Designing a nanobody against a putative Pectinatus phage protein

The target was a putative phage protein from Pectinatus, predicted to take part in DNA packaging, and the sequence used may be just one domain of it. The site was a largely helical surface, with hydrophobic and charged side chains side by side and a loop along its edge.

Target sequence: MIVEITETKTYLRVDGDYDDALIKGLMLAGQEICLGILRVEESEADAKNEQLRTAIFYAVSYLYEHREEADHAALVRTLKALLSSIRKEAF

Starting nanobody: DVQLVESGGGVVQPGGSLRLSCVASGYISGIFIFGWYRQAPGKEREKVAHIYYDGGTMYADSAKGRFTISRDESKNTVYLQMNSLRPEDTAAYYCRALNLDDIRFYWGQGTLVTVSS

Structure prediction before any mutation:
């Protein structure tokens, strides 16, 4: 995982462990969406890259607050914008 | 809900080929990623290939140049063409989908591939 649960809970402003299973699932989904947009493996990703970390936190935060009403096209569009400077391109 | 059903597994000699199929059904309009994963006896399940909502693909290093993931949207089917098979490719192969509409990962029940030397 590129982000850790403790820092993710801090980003979400969540106290306690009640939602840990849900948050872990969202972290995995958010990471896979972002890595998919970038077309990179986790092992190839720079886990310290601030733009990548911000995109993952945004995805998790969006899904945590709007899970049942999420506009996934809008989410993907926002993540593409957040990731635009590091997106891997074909030659 | 999404249901995934794999088929196409079997026994093949080294150097042979197999094509796996994964038929998706149910509420599939929100699927962002389809993937093939495999688990050899005594090992962790590992990614083999992904195909994304826009047709882009990624492969594990062990699959590059030998395996091809593809989809047929008219049949809601994802394929894994496996060429130049080796004994170390022996595993249960699973189809997986990430559906953004409910933010869930769905798994098939697997199809067994045996490459015997």
């Amino acid at each position: 995982m590129i982000v850790e649960i403790t820092e993710t809970k801090t980003y979400l402003r969540v106290d306690g462990d009640y939602d840990d299973a849900l948050i872990k699932g969202l972290m995995l989904a958010g990471q896979e969406i972002c890595l998919g947009i970038l077309r990179v493996e986790e092992s190839e990703a720079d886990a310290k890259n601030e733009q990548l970390r911000t995109a993952i936190f945004y995805a998790v935060s969006y899904l945590y607050e709007h899970r049942e009403e999420a506009d996934h096209a809008a989410l993907v569009r926002t993540l593409k914008a957040l990731l635009s400077s590091i997106r891997k391109e074909a030659f | 809900d999404v249901q995934l059903v794999e088929s196409g597994g079997g026994v093949v000699q080294p150097g042979g080929s197999l094509r796996l199929s994964c038929v998706a059904s149910g509420y599939i309009s929100g699927i962002f990623i389809f993937g093939w994963y495999r688990q050899a006896p005594g090992k962790e399940r590992e990614k083999v290939a992904h195909i994304y909502y826009d047709g882009g693909t990624m492969y594990a290093d062990s699959a590059k140049g030998r395996f091809t993931i593809s989809r047929d949207e008219s049949k809601n089917t994802v394929y894994l063409q496996m060429n130049s098979l080796r004994p170390e490719d022996t595993a249960a192969y699973y189809c997986r989908a990430l559906n953004l509409d409910d933010i869930r990962f769905y798994w098939g029940q697997g199809t067994l591939v045996t490459v015997s030397s």

All structures and binding effects here were computational predictions, not laboratory measurements. Residues are numbered sequentially along each chain, without an antibody numbering scheme. In each round a script made substitutions in the template, meaning the best nanobody so far, and the variant was compared with that template.

Round 1. The binder bearing Leu98 to Glu and Phe105 to Ile, both in CDR3, was predicted to underperform the template by a wide margin. Leu98 had packed on target Ala29, and Phe105 on target Leu28, Ala29 and Glu32. The variant could not be placed reliably. Putting a charge against a hydrophobic patch and removing the neighboring ring could each have been costly.

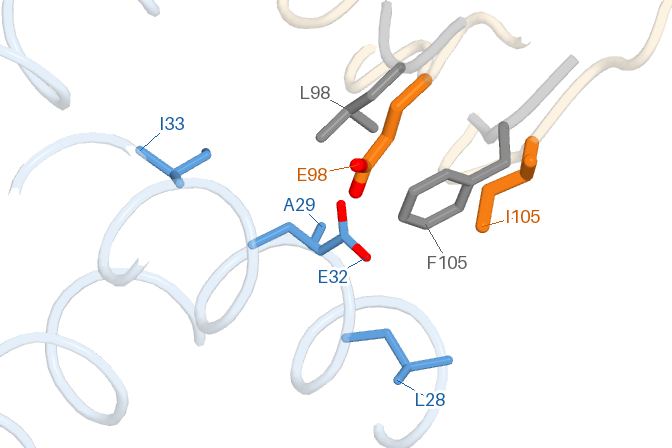
Leu98 to Glu and Phe105 to Ile by target Leu28, Ala29, Glu32 and Ile33, with old side chains gray, new ones orange and target residues blue. These views use one predicted model apiece and draw its polar contacts as dashes; the description keeps to bonds found in a majority of the models.

Round 2. Relative to the template, Met58 to Leu in CDR2 and Asp101 to Ser in CDR3 made a roughly equivalent binder in the prediction. Leucine lay against target Arg39, Val40 and Glu41 just as methionine had. Serine only grazed target His72, to which the aspartate had hydrogen-bonded, so that bond appeared dispensable. The template was retained.

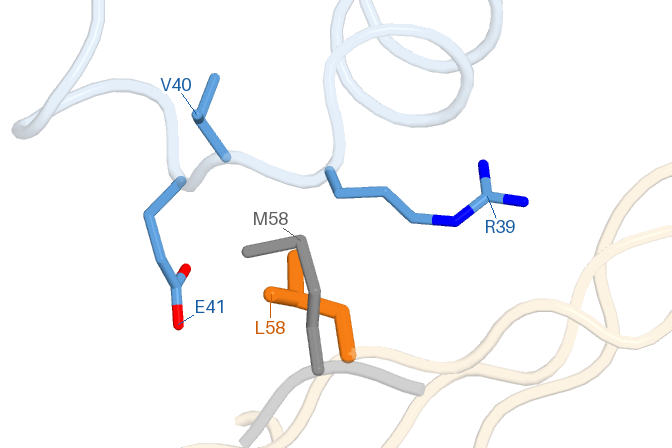
Met58 to Leu beside target Arg39, Val40 and Glu41.

Round 3. With Asp54 to Met and Tyr59 to Phe installed in CDR2, the binder was expected to be inferior. Asp54 had formed a salt bridge with target Arg39, whereas Tyr59 only brushed target Glu41. No dependable binding mode emerged. Methionine cannot pair with a positive charge, which made it the likelier cause.

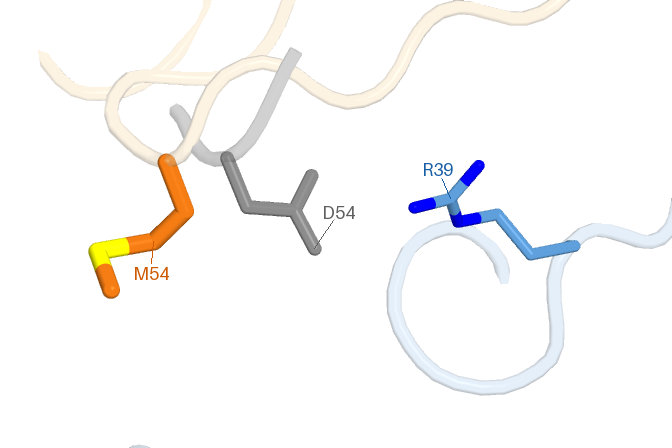
Asp54 to Met beside target Arg39.

Round 4. As far as predicted binding went, Met58 to Leu with Asp102 to Thr was about neutral. Leu58 packed on target Arg39 and Val40, though not on Glu41, and CDR3 position 102 had no lasting contact with either side chain. Elsewhere, the hydrogen bond from binder Tyr53 to target Lys80 disappeared without evident penalty. Neither substitution was kept.

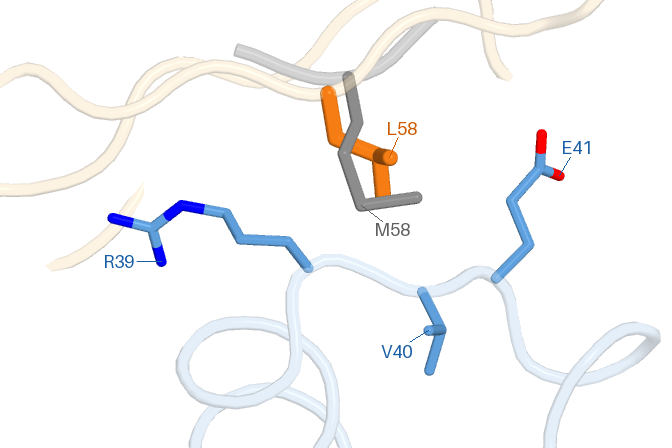
Met58 to Leu near target Arg39, Val40 and Glu41.

Round 5. Under Tyr52 to Phe and Tyr59 to Trp, both in CDR2, the computed affinity moved downward. Tyr52 had rested on target Gly36 and Arg39, with Tyr59 at the fringe near target Glu41. The variant's position was uncertain. The missing hydroxyl at 52 or the added bulk at 59 may have mattered, but the contacts did not distinguish them.

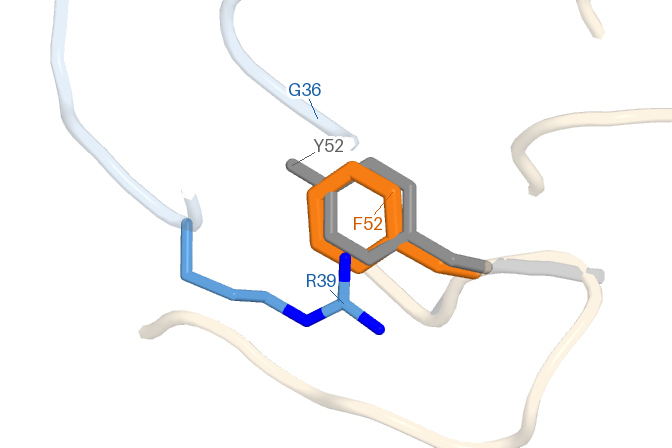
Tyr52 to Phe beside target Gly36 and Arg39.

Round 6. The binder bearing Asp54 to Thr and Phe105 to Ser fell far short of the template in the prediction. No convincing complex formed. Threonine lacks the charge that paired with target Arg39, and serine is too small to cover target Leu28, Ala29 and Glu32, so separate parts of the interface probably suffered at once.

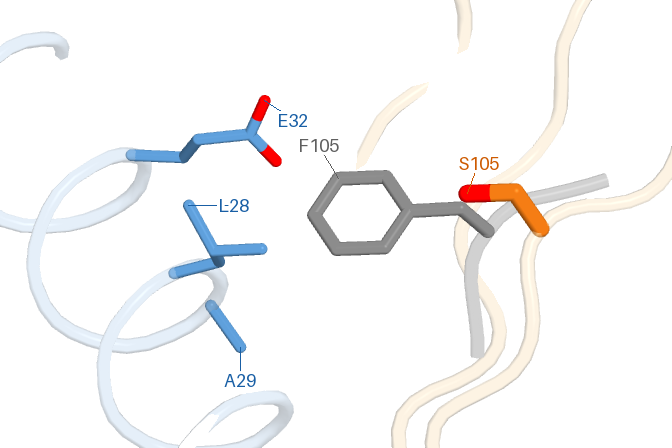
Phe105 to Ser beside target Leu28, Ala29 and Glu32.

Round 7. Relative to the template, Asp54 to Asn and Arg96 to Ala made a much poorer predicted binder. Asp54 had paired with target Arg39, and Arg96 of CDR3 with target Glu32. Neither replacement could form a salt bridge, although asparagine preserves the shape of aspartate. The variant had no well-defined pose, and the cost could not be divided between the substitutions.

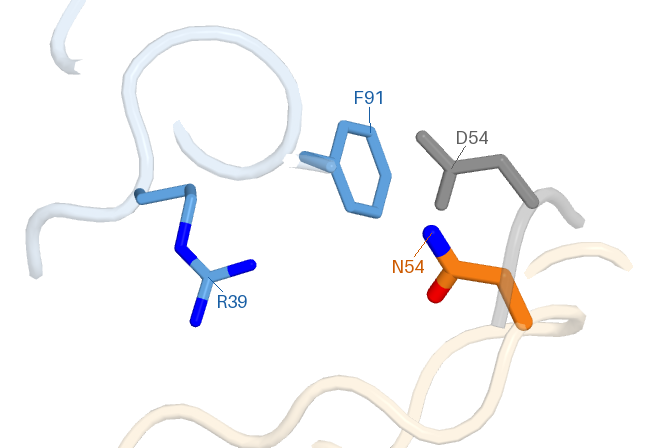
Asp54 to Asn with target Arg39 and Phe91.

Round 8. With Leu98 to Ile and Phe105 to Ser installed, the modelled binder was far inferior. Both original residues had met target Ala29, and the variant could not be positioned with confidence. Isoleucine keeps the hydrophobicity of leucine, though it branches closer to the backbone. The serine, shared with round 6, was the stronger suspect.

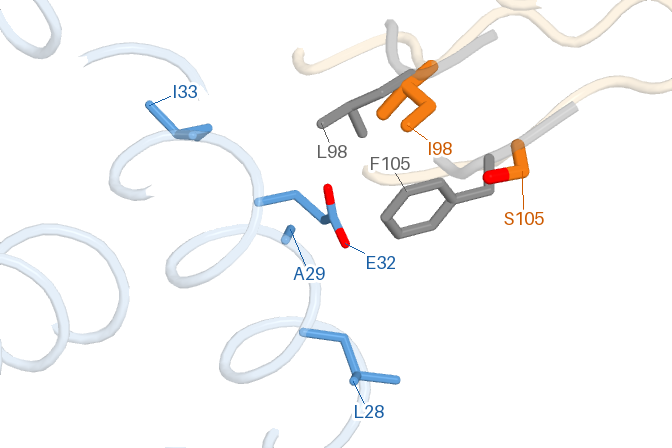
Phe105 to Ser and Leu98 to Ile by target Leu28, Ala29, Glu32 and Ile33.

Round 9. For predicted binding, Phe32 to Val with Ile33 to Lys, both in CDR1, was severely detrimental. Binder Phe32 had packed on target Ile33 and Val76, and binder Ile33 on target Glu32. Lysine might in principle pair with that glutamate, but no reliable arrangement appeared. Both substitutions took away hydrophobic surface that had probably helped seat the loop.

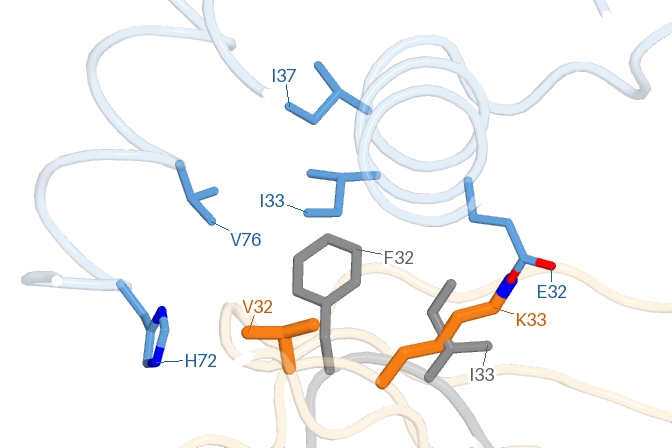
Phe32 to Val and Ile33 to Lys by target Glu32, Ile33, Ile37, His72 and Val76.

Round 10. Under Phe32 to Thr and Asp54 to Glu, the predicted affinity dropped. The variant's placement was again unresolved. Threonine offers much less surface to target Ile33 and Val76 than a ring does. Glutamate retained the charge facing target Arg39 but lengthened the side chain, so either its reach was unsuitable or the threonine accounted for the loss.

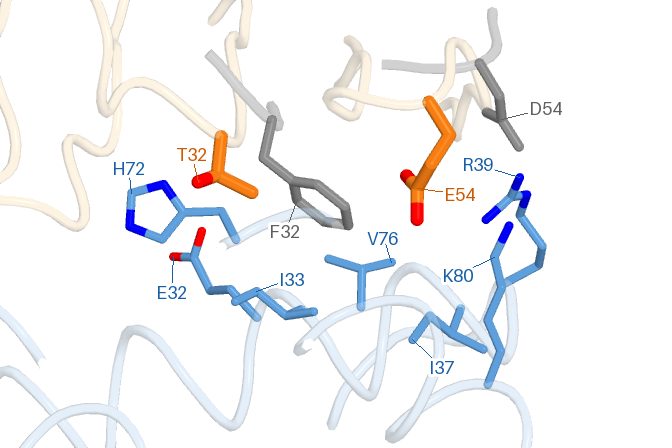
Phe32 to Thr and Asp54 to Glu by target Glu32, Ile33, Ile37, Arg39, His72, Val76 and Lys80.

Round 11. The binder bearing Gly30 to Ser in CDR1 and Gly56 to Asn in CDR2 was computed to underperform the template. Ser30 grazed target His72, where glycine had made no steady contact, and Asn56 packed on target Arg39, which glycine had only skimmed. Binder Asp101 lost its hydrogen bond to target His72, but round 2 had tolerated that. The contacts thus explained little, and the loops may have needed glycine's flexibility.

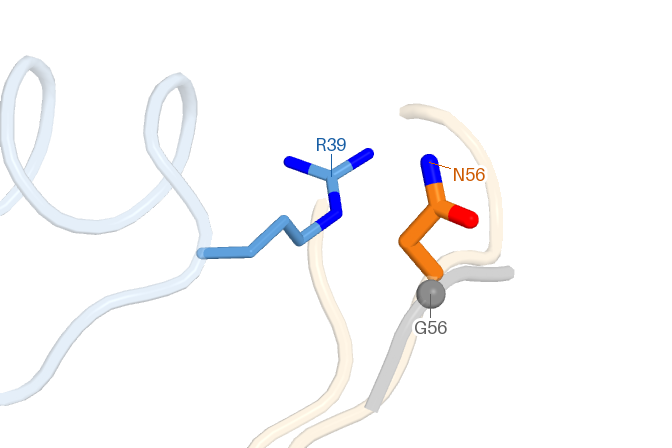
Gly56 to Asn beside target Arg39.

Round 12. Relative to the template, Met58 to Leu and Ile103 to Val made a better predicted binder. Leu58 kept the packing on target Arg39, Val40 and Glu41, and Val103 in CDR3 kept that on target Leu26 and Leu63, so the contacts did not account for the gain. Leu58 had appeared in two neutral variants, hinting that the smaller valine fitted better, though it was never tested alone. This variant became the template.

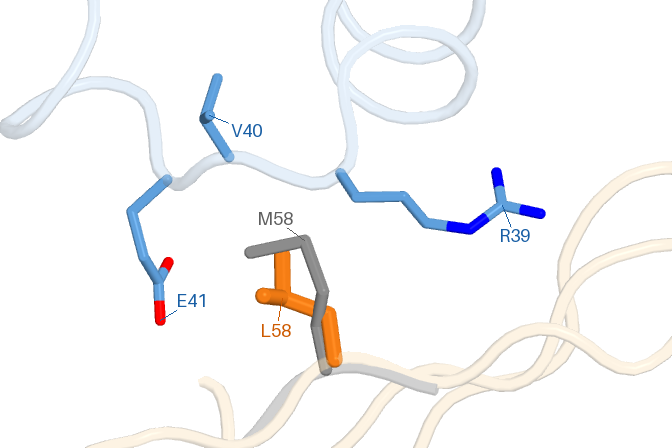
Met58 to Leu with target Arg39, Val40 and Glu41.

Round 13. With Phe32 to Leu and Leu98 to Ser installed, the binder was expected to be greatly inferior. It found no settled position on the target. Leucine gave up the flat ring that had lain against target Ile33, and serine withdrew hydrophobic cover from target Ala29. Either could have loosened the grip on this helix.

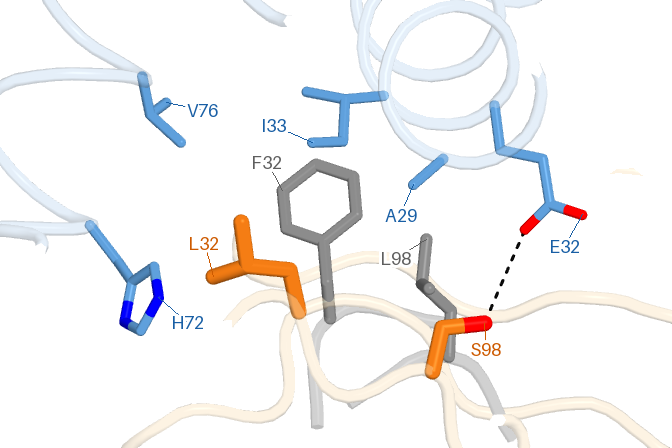
Phe32 to Leu and Leu98 to Ser by target Ala29, Glu32, Ile33, His72 and Val76.

Round 14. As far as modelled binding went, Ile33 to Phe with Leu98 to Phe was beneficial. Binder Phe33 packed on target Glu32 as isoleucine had, while Phe98 kept target Ala29 and also reached target Ile33. The salt bridge from binder Arg96 to target Glu32 was lost, and broader hydrophobic packing apparently more than compensated. Both phenylalanines were carried forward, although their separate contributions were unknown.

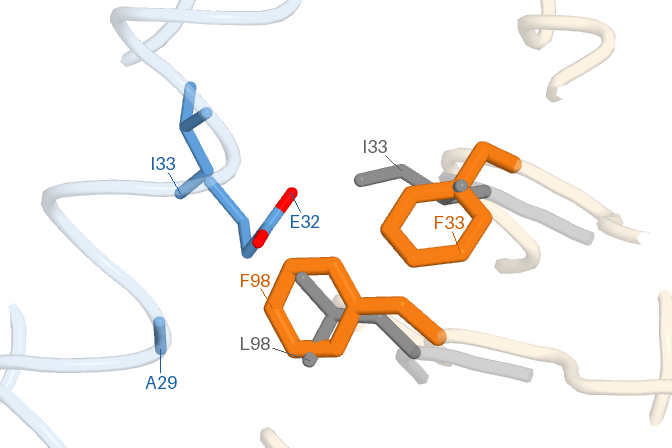
Leu98 to Phe and Ile33 to Phe by target Ala29, Glu32 and Ile33.

Round 15. Under Phe32 to Tyr and Asp101 to Trp, the predicted affinity moved upward. Tyr32 preserved the ring's packing on target Ile33 and added a hydrogen bond to that residue's backbone. Trp101 packed on target His72 in place of the aspartate's hydrogen bond, and a broad indole is a plausible partner for a histidine ring. Either or both could have helped, and both entered the template.

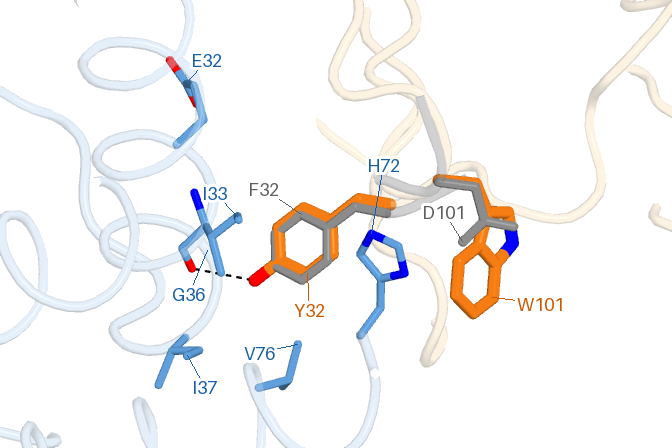
Phe32 to Tyr and Asp101 to Trp by target Glu32, Ile33, Gly36, Ile37, His72 and Val76.

Round 16. The binder bearing Gly56 to Thr and Phe105 to Tyr was predicted to perform far below the template. No trustworthy pose was obtained. Tyrosine kept the ring over target Leu28, Ala29 and Glu32, but there may have been no room for its hydroxyl. Alternatively, a branched residue at 56, on the margin of target Arg39, may have strained CDR2.

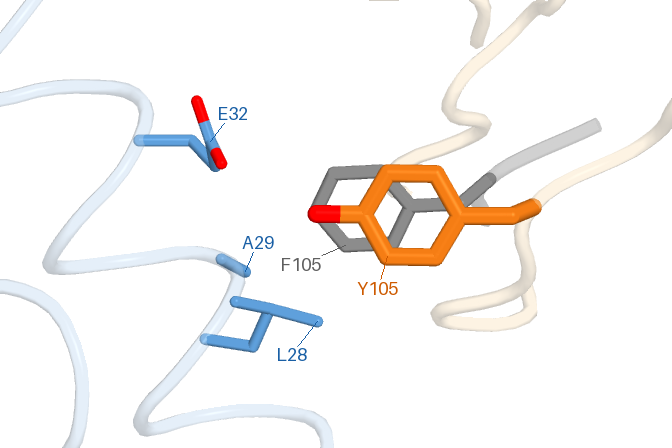
Phe105 to Tyr beside target Leu28, Ala29 and Glu32.

Round 17. Relative to the template, Asp54 to Gly and Phe105 to Val made a much weaker binder in the calculation. The variant lacked a clear binding mode. As in round 6, the charge facing target Arg39 was removed along with the ring over target Leu28, Ala29 and Glu32. Valine, though hydrophobic, was probably too short to stand in for that ring.

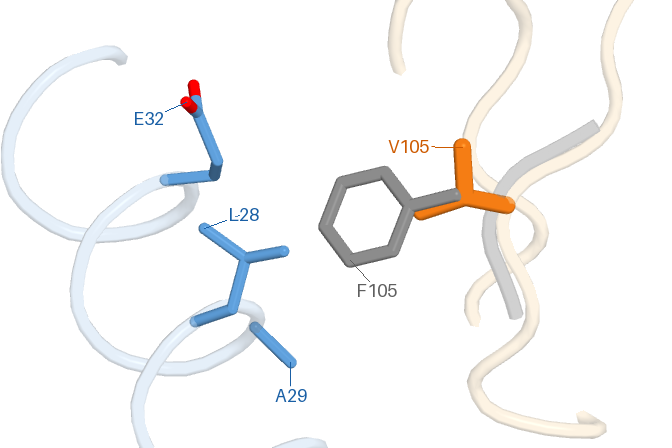
Phe105 to Val by target Leu28, Ala29 and Glu32, with the variant laid onto the earlier design's pose.

Round 18. With Tyr53 to Leu and Trp101 to Asn installed, the predicted binder was far inferior. Tyr53 in CDR2 had by then only skirted target Val76 and Lys80, and leucine made no persistent contact. Asn101 merely brushed target Arg67 and His72, where tryptophan had packed on the histidine. That lost packing seemed the likelier cause, but small polar residues had served at 101 in earlier designs, so Leu53 could have contributed.

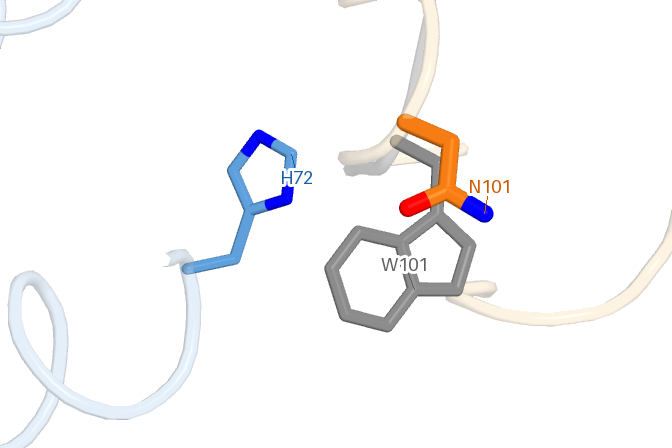
Trp101 to Asn beside target His72.

Round 19. For computed binding, Tyr52 to Phe with Leu100 to Val was strongly detrimental. Tyr52 had lain on target Gly36 and Arg39, while Leu100 in CDR3 had packed on target Ile33 and His72 and hydrogen-bonded to the histidine through a backbone contact. The complex could not be modelled with confidence. Valine may have been too short, and Phe52 had also featured in the decline of round 5.

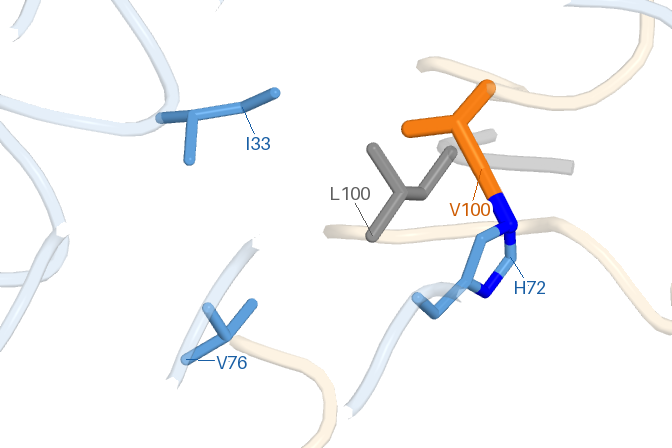
Leu100 to Val beside target Ile33, His72 and Val76.

The best design was the template from round 15. It carried Phe32 to Tyr, Ile33 to Phe, Met58 to Leu, Leu98 to Phe, Asp101 to Trp and Ile103 to Val, and was predicted to bind far better than the starting nanobody, with a confidently modelled interface.

Final nanobody: DVQLVESGGGVVQPGGSLRLSCVASGYISGIYFFGWYRQAPGKEREKVAHIYYDGGTLYADSAKGRFTISRDESKNTVYLQMNSLRPEDTAAYYCRAFNLWDVRFYWGQGTLVTVSS

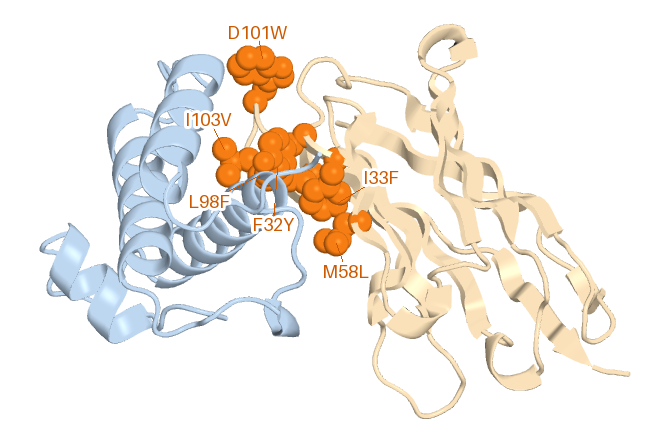
The whole final complex, with the target pale blue, the binder pale orange and side chains that differ from the start as orange spheres.

Taken together, the predictions favored aromatic cover of the target helix running from Leu28 to Ile33. On the binder, that meant phenylalanine at 33, 98 and 105, and tyrosine at 32, where a ring and a backbone hydrogen bond could be combined. They also favored Leu100 and Trp101 against target His72, a compact Val103 against target Leu63, and Tyr52, Asp54 and Leu58 around target Arg39, with the aspartate supplying the salt bridge. The bridge from binder Arg96 to target Glu32 appeared expendable. Binder Asp61 remained close to the like charges of target Glu41 and Glu44, a possible liability that went untested.

The predictions disfavored every variant that replaced binder Phe105 or Asp54, removed the ring at 32, put a polar residue at 98, took the hydroxyl from Tyr52 or gave Gly56 a side chain. Because substitutions always came in pairs, the case against any single one remained an inference, best supported at 54 and 105, where many different replacements were tried.